Interviewer: The target is a DUF6841 domain-containing protein from Alphaproteobacteria, possibly just one domain of it.

Target sequence: MDAQVRKLFERYERLFRKSLAGDADMDEVTSVYASAFIAASPAGIMVGKNDDQLKQAMEQGYARYRAIGTKEMRIRDVRISPIDEHHCVAHVAWTSIFARKGQTDVTIDFDVHYLVQKLAGEPKIFGWVSGDEQEVLRKHGIA

Starting nanobody, numbered sequentially along the chain: DVQLQASGGGSVQAGGSLRLSCVASQNITDKFLMGWYRQVPGSQRERVALIHEYLTSYAGSVEGRFTISRDNAKNSIYLQMNNLKPEDSAVYYCRASYRKEYWGQGTQVTVSS

A model of the two together, with the target as the first chain:
């Protein structure tokens, strides 16, 4: 499971990169998520469904990432905490790079903790906990 | 602090439609978890619909009939309520949260048989 989960996040990173470039298929992008999932952050808790509305919303979200100057999203590290044979927490360390017109790029590091399930098929993300990334962006003048 | 102004309540016959609006005093609708709750006297407020980033969520009793949406340029969220039933009668409240929560004043929805 460990190797398969690492491959999931390698694929997630590549799809993120393609989406920032405007080249991604939203079917591929959403294929990393389970049919339903929970998202927690300082804003609260949301329950989501992996449906056509999600695909449309994510396409709009990537357009916004491009508009605020998001140049790159890459993974620095994946640390896996197993729960049982089919479940783990993937602690993913992300680096984001934002271009600013006429200025040096801004680099922001943040962590997201993903709940991952693998039964018979490919591993899927069924939830995550994110930090206060919006406040960090605001402090750097990006959002 | 964030201030929320809800509007659009009223009286309709069963099967009718209403559209609620909530205007925020600041540019928050793209970052805060926003939503609608409702309350019948003597009961707790119950979640109706939430929106945050690219995710939406609905109470089972309203799924397929109610739609939450937002217009970030107007600092607003909306609740389109179709095929209303008498059990949808309640005071509807707008809520926003980021670390702490903010509530709007309620708007009354009354659905007649």
């Amino acid at each position: 499971m460990d190797a398969q989960v690492r491959k999931l996040f390698e694929r997630y990173e590549r799809l993120f990169r393609k989406s920032l470039a405007g080249d991604a298929d939203m079917d591929e992008v959403t294929s990393v998520y389970a049919s339903a999932f929970i998202a927690a952050s300082p804003a609260g808790i949301m329950v989501g469904k992996n449906d056509d509305q999600l695909k449309q919303a994510m396409e709009q979200g990537y357009a916004r990432y491009r508009a605020i100057g998001t140049k790159e999203m890459r993974i620095r590290d994946v640390r896996i905490s197993p729960i049982d044979e089919h479940h783990c927490v993937a602690h993913v360390a992300w680096t984001s790079i934002f271009a600013r017109k006429g200025q040096t790029d801004v680099t922001i590091d943040f962590d997201v903790h993903y709940l991952v399930q693998k039964l018979a098929g490919e591993p899927k993300i069924f939830g995550w906990v994110s930090g206060d990334e919006q406040e960090v962006l605001r402090k750097h003048g990006i959002a | 602090d964030v201030q929320l102004q809800a509007s659009g309540g009223g009286s309709v016959q069963a099967g009718g439609s209403l559209r609620l609006s909530c205007v925020a005093s600041q540019n928050i609708t793209d970052k805060f978890l926003m939503g609608w709750y409702r309350q019948v006297p003597g009961s707790q407020r119950e979640r109706v619909a939430l929106i945050h980033e690219y995710l939406t969520s609905y109470a089972g009793s309203v799924e397929g009939r109610f739609t939450i949406s937002r217009d970030n340029a107007k600092n607003s969220i909306y609740l389109q309520m179709n095929n209303l039933k008498p059990e949808d009668s309640a005071v509807y409240y707008c809520r926003a949260s980021y670390r702490k929560e903010y509530w709007g004043q309620g708007t009354q929805v009354t659905v007649s048989s």

Designer: All structures and effects on binding here are computed predictions, not measurements.

Interviewer: What happens when the nanobody takes D30E and S57K?

Designer: Predicted affinity decreases sharply, and the variant has no reliable pose. In the starting design, D30 in CDR1 forms a salt bridge with the target's R64, while S57 in CDR2 grazes the target's M46. Glutamate keeps the negative charge, whereas lysine brings a long, charged chain near a hydrophobic residue. That makes K57 the likelier problem, though this pair cannot prove it.

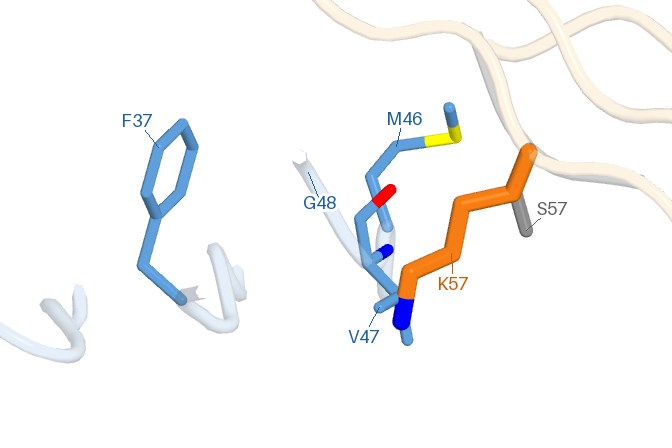
S57K near the target's F37, M46 and V47, with the old side chain gray, the new one orange and target residues blue. Here and below, any dashes link polar atoms that lie close in one sampled model; the discussion ignores those that don't recur across predictions.

Interviewer: What about L55F with Y98R?

Designer: Predicted affinity decreases, and the nanobody sits differently. L55 in CDR2 rests against the target's F37 and M46, but F55 lies against its R11 and E122 instead. Y98 in CDR3 contacts the target's A43, D132 and Q134, hydrogen bonding to D132, while R98 finds no consistent partner. Both original sets of contacts are lost, so we keep the starting design.

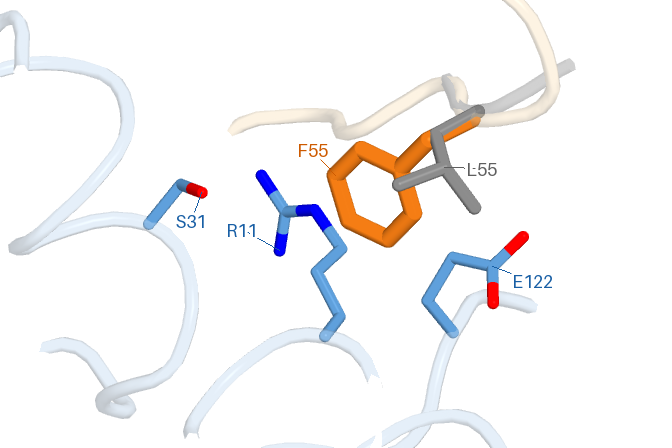
L55F with the target's R11, S31 and E122.

Interviewer: And Y54P with R99H?

Designer: Predicted affinity is essentially unchanged, so neither is kept. The binder's Y54 in CDR2 lies against the target's helical L54, A57 and M58, and proline reaches only A57. In CDR3, H99 retains arginine's backbone hydrogen bond to the target's P42, packs against that proline, and replaces the salt bridge to D132 with a hydrogen bond. The binder's H52 and Y98 also lose their packing against A43. Position 54 apparently doesn't require an aromatic ring.

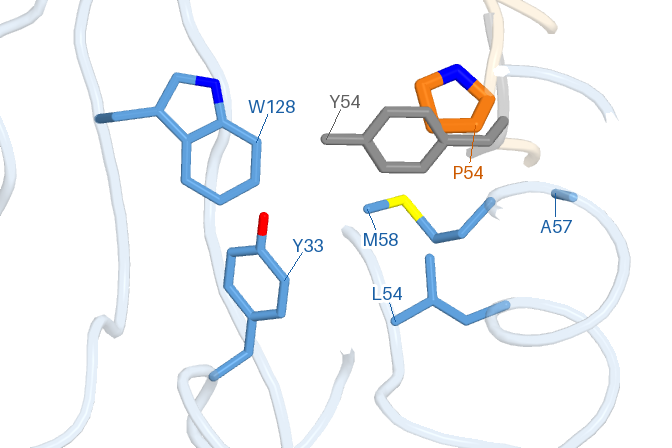
Y54P beside the target's L54, A57 and M58.

Interviewer: How do D30E and Y54I fare together?

Designer: Predicted affinity increases, and this becomes the working design. E30 preserves the salt bridge to the target's R64. I54 contacts the target's A57 and M58 but gives up L54. A compact hydrophobic side chain may fit that helix better, or glutamate may reach R64 more comfortably, and I can't separate the two. Since E30 is tolerated here, suspicion for the first variant falls further on K57.

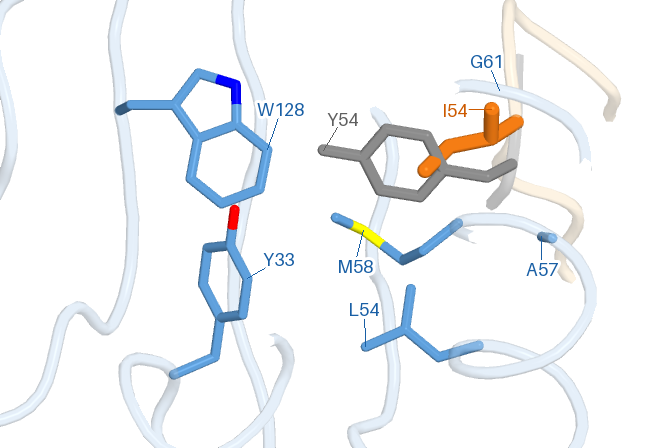
Y54I facing the target's L54, A57, M58 and G61.

Interviewer: From there, what do E30D and S97D do?

Designer: They bring a large decrease in predicted affinity, with no dependable placement. Aspartate at 30 already pairs with the target's R64 in the starting design, so I suspect D97. S97 in CDR3 hydrogen bonds to the backbone of the target's A43. Aspartate cannot donate a hydrogen bond as serine's hydroxyl can, and it may put a charge in a confined spot.

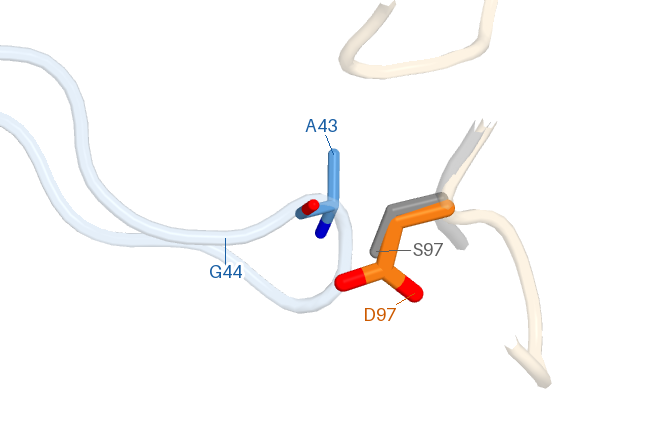
S97D next to the target's A43 and G44.

Interviewer: How about L33E and L55W?

Designer: Predicted affinity decreases steeply, and no convincing complex forms. L33 in CDR1 covers the target's A43, G44 and M46, and L55 meets its F37 and M46. Glutamate would put a charge on this nonpolar surface, while tryptophan needs far more room than leucine. Either could disrupt the packing around M46.

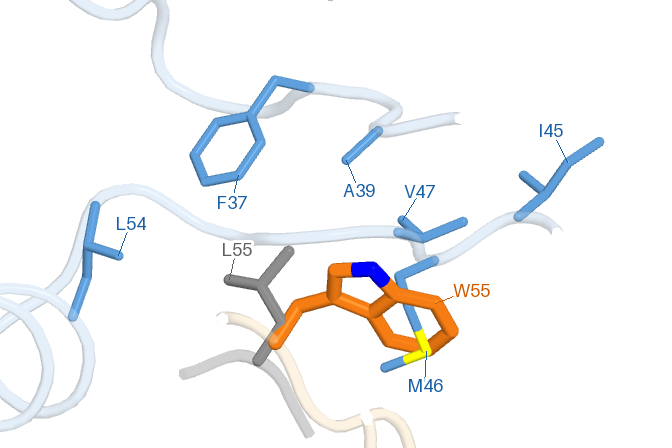
L55W among the target's F37, A39, M46 and V47.

Interviewer: What comes of E30Q with L50F?

Designer: A large decrease in predicted affinity, leaving the pose uncertain. Glutamine is about the size of glutamate but neutral, so it cannot form the salt bridge with the target's R64. L50 in CDR2 is another leucine against the target's M46, where a rigid ring may not fit.

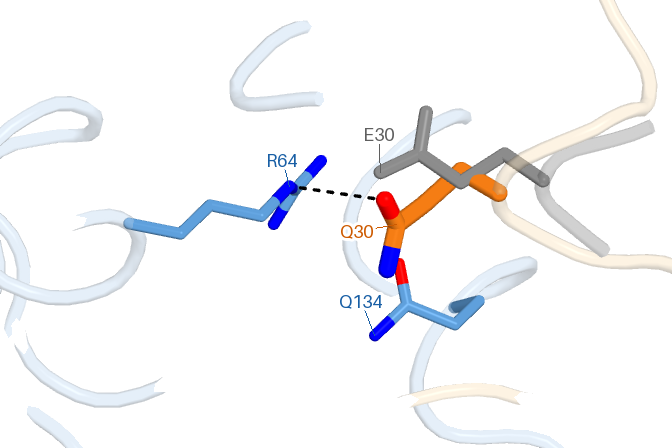
E30Q with the target's R64 and Q134.

Interviewer: And F32Y with S97D?

Designer: Predicted affinity decreases greatly, with no settled pose. F32 in CDR1 only brushes the target's A43, and tyrosine adds just a hydroxyl. D97 again replaces the serine that bonds to A43's backbone. Its presence in two such variants strengthens the case against it, without clearing Y32.

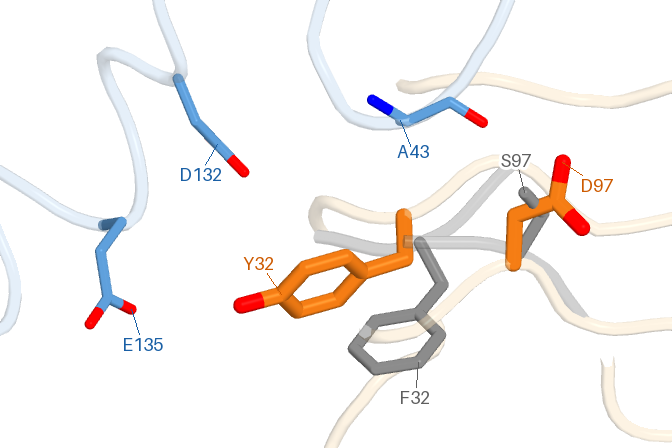
F32Y and S97D near the target's A43, D132 and E135.

Interviewer: What does S57K do alongside Y98K?

Designer: Predicted affinity decreases heavily, and the nanobody can't be placed reliably. In the working design, S57 skims the target's M46 and V47, while Y98 lies against its P42, A43 and D132. Lysine might seem a good partner for D132, but it lacks tyrosine's broad packing face. K57 is already suspect, so the blame remains unclear.

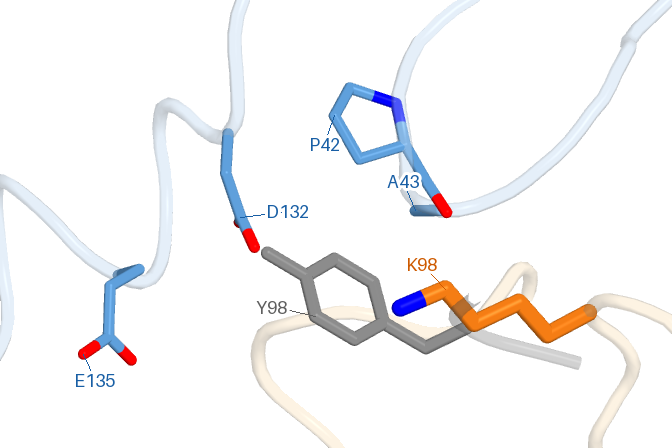
Y98K beside the target's P42, A43 and D132.

Interviewer: Suppose the changes are L55I and R99S.

Designer: Then predicted affinity decreases sharply, without a trustworthy pose. Isoleucine is as hydrophobic as leucine but branches closer to the backbone, which could spoil the fit against the target's F37 and M46. R99 holds the target's P42 through a backbone hydrogen bond, which serine could in principle also make. These contacts don't readily explain so large a loss.

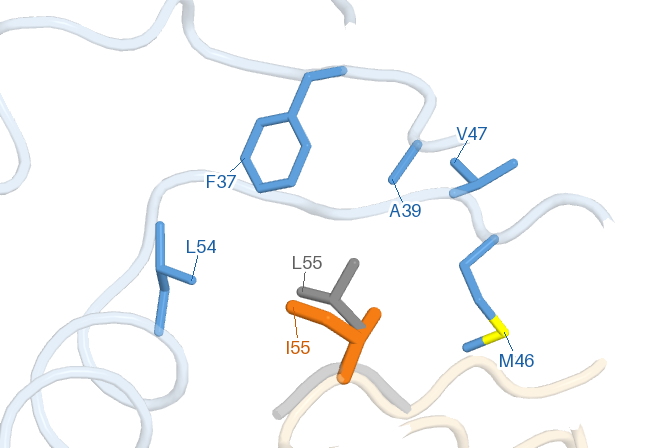
L55I near the target's F37, M46 and L54.

Interviewer: What about two tyrosines in CDR1, K31Y and L33Y?

Designer: Predicted affinity decreases a great deal, and no clear pose emerges. In the working design, K31 forms a salt bridge with the target's E135, despite lying near its positively charged R138. Tyrosine gives up that pairing. At 33, the larger ring may crowd the target's A43, G44 and M46.

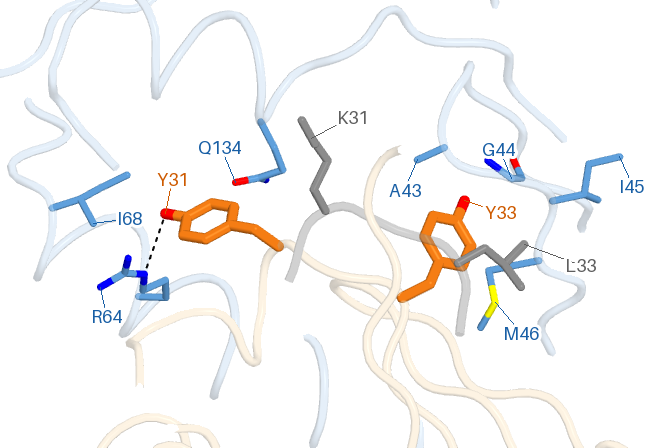
L33Y and K31Y with the target's A43, G44, M46 and Q134.

Interviewer: How does I51K with Y98N turn out?

Designer: There is a large decrease in predicted affinity, and the binding arrangement is unresolved. I51 in CDR2 hardly reaches the target's M46, but this position usually points into a nanobody's core, so lysine could disturb the fold. Asparagine at 98 offers much less surface than tyrosine for the target's P42 and A43.

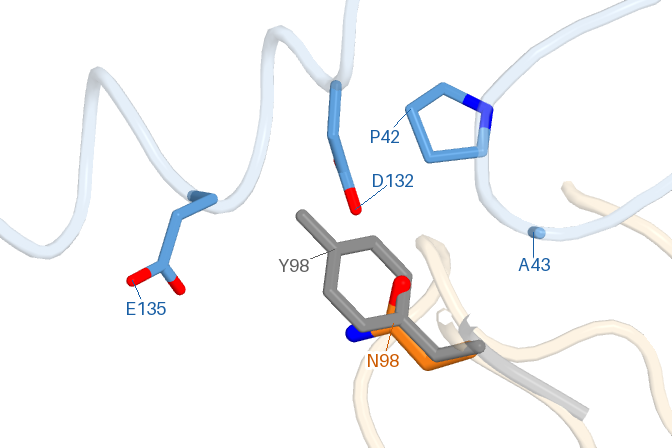
Y98N by the target's P42, A43 and D132.

Interviewer: And E30K with Y98K?

Designer: Predicted affinity decreases steeply, again without a credible pose. K30 would face the target's R64 with a like charge, turning attraction into repulsion. K98 also removes the ring lying on the target's P42 and A43. Either is a plausible cause.

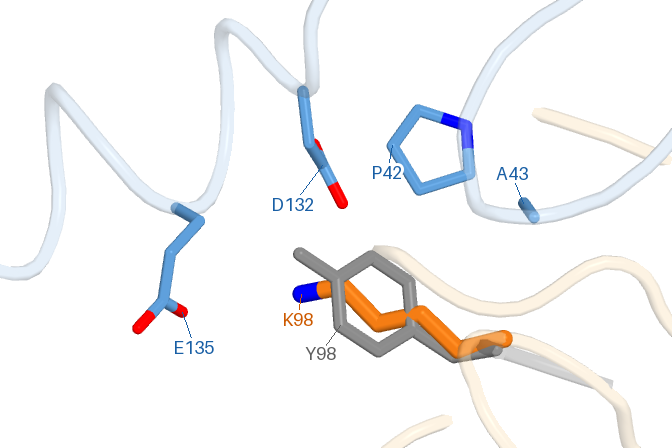
Y98K near the target's P42, A43, D132 and E135.

Interviewer: What follows from F32M and S57I?

Designer: A major decrease in predicted affinity, with the complex poorly defined. The contacts say little here, because F32 scarcely meets the target's A43, and S57 only skirts its M46 and V47. Perhaps these residues help shape their own loops, or the branched isoleucine is awkward at the edge of the interface.

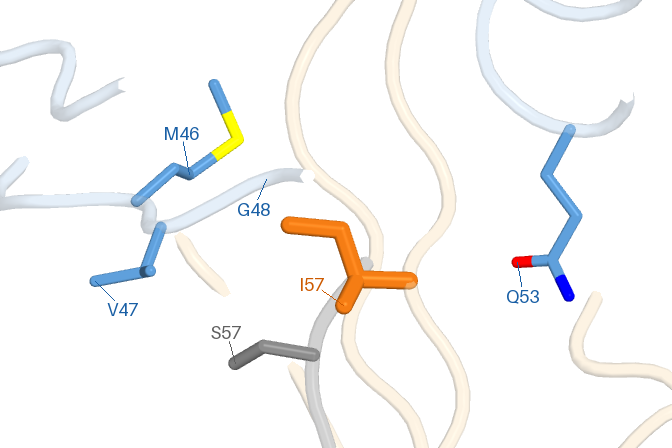
S57I beside the target's M46, V47 and Q53.

Interviewer: How about K31M and Y98L?

Designer: Predicted affinity decreases strongly, and no pose is dependable. Methionine resembles lysine in shape but has no charge for the target's E135. Leucine could still pack near the target's P42 and A43, but has neither tyrosine's flat ring nor a hydroxyl for D132. Hydrophobicity alone seems insufficient for at least one of these positions.

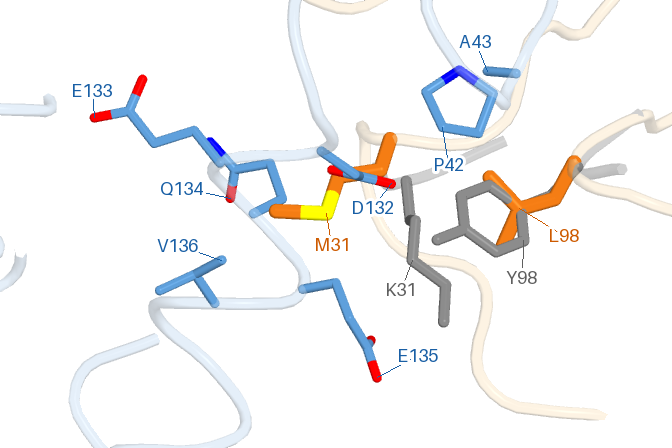
K31M and Y98L with the target's P42, A43, D132 and E135.

Interviewer: What happens with L33R and T56A?

Designer: Predicted affinity decreases sharply, with no secure placement. Arginine brings bulk and charge to the target's A43, G44 and M46, while alanine removes the hydroxyl through which T56 in CDR2 bonds to the target's Q53. Acidic, aromatic and basic replacements for L33 have all accompanied large losses, which suggests that leucine's size and nonpolar character both matter.

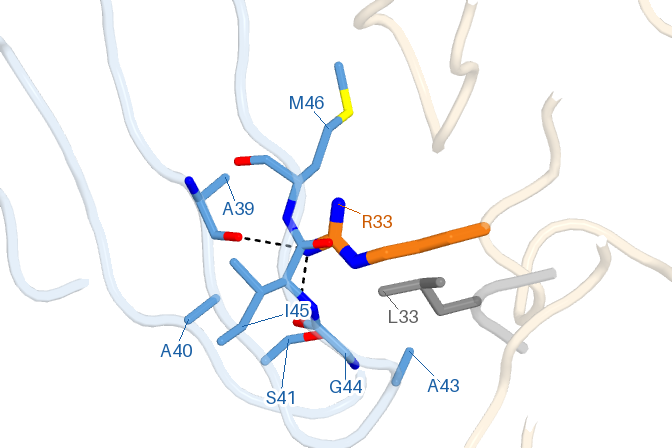
L33R against the target's A43, G44 and M46.

Interviewer: And K31R with S57N?

Designer: Predicted affinity increases, making this the working design. R31 keeps the salt bridge to the target's E135 and adds packing against its Q134 and R138. Arginine's flat, charged end can lie against another arginine, which may offset their repulsion. N57, small and neutral like serine, still only grazes the target's M46 and V47. The new contacts point to R31, although the two changes arrive together.

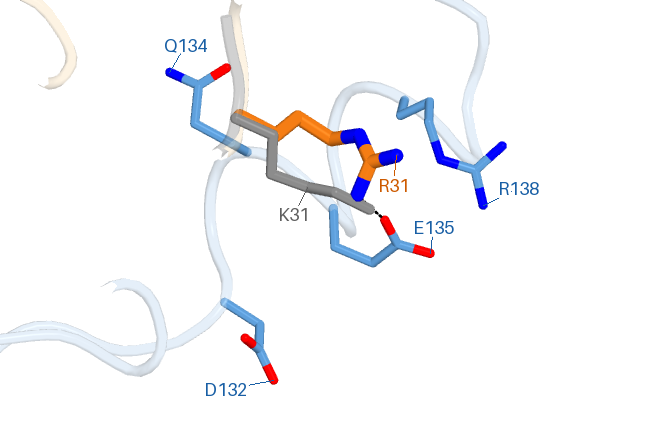
K31R with the target's Q134, E135 and R138.

Interviewer: What about E53R and T56I?

Designer: Predicted affinity stays about level, so the working design stands. E53 in CDR2 just reaches the target's Q134, whereas R53 packs against it and hydrogen bonds to the target's Y65. By now T56 only brushes the target's M46, V47 and Q53, and I56 brushes M46 alone. The added contacts bring no net benefit, though opposing effects could be cancelling.

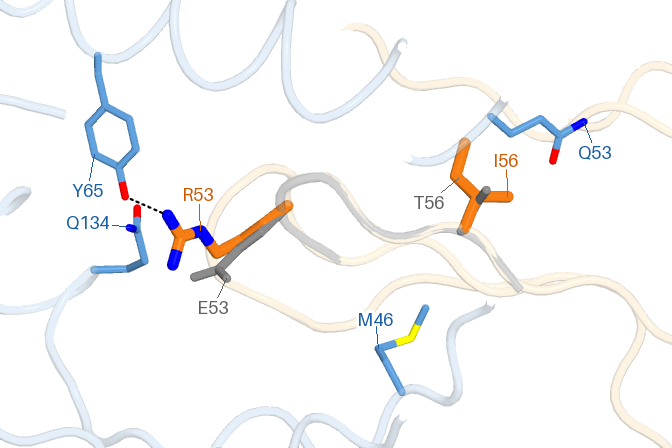
T56I and E53R with the target's M46, Q53, Y65 and Q134.

Interviewer: Which design comes out best overall?

Designer: The one carrying D30E, K31R, Y54I and S57N. Its predicted affinity is far higher than the starting design's, although confidence in the modelled interface is only moderate.

Final sequence: DVQLQASGGGSVQAGGSLRLSCVASQNITERFLMGWYRQVPGSQRERVALIHEILTNYAGSVEGRFTISRDNAKNSIYLQMNNLKPEDSAVYYCRASYRKEYWGQGTQVTVSS

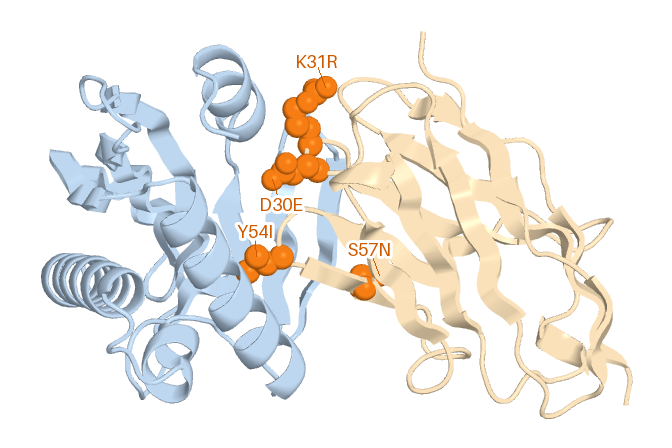
The final complex, with the target pale blue, the nanobody pale orange and the changed side chains as orange spheres.

Interviewer: So what does this target want from a binder?

Designer: The predictions favor a closely fitted nonpolar center around the target's M46. The binder's L33, L50, H52 and L55 all meet that residue, with L33 and H52 also reaching A43, and L55 reaching F37. Next to them, the binder's I54 covers the target's A57 and M58.

In CDR3, they favor a small hydrogen bond donor at 97 for the backbone of the target's A43, and tyrosine at 98 to pack on P42 and A43 and bond to D132. R99 adds a backbone bond to P42 and a salt bridge to D132, though histidine appears tolerated there.

Around the edge, they favor complementary charges: the binder's E30 with the target's R64, R31 with E135, and the framework's E63 with K49. Position 57 seems to suit a small, neutral, polar residue.

Since the changes come in pairs, the cautions are inferences. The predictions disfavor charge or extra bulk in place of the central leucines, aspartate at 97, lysine or isoleucine at 57, replacing Y98, and removing or reversing the charges at 30 and 31.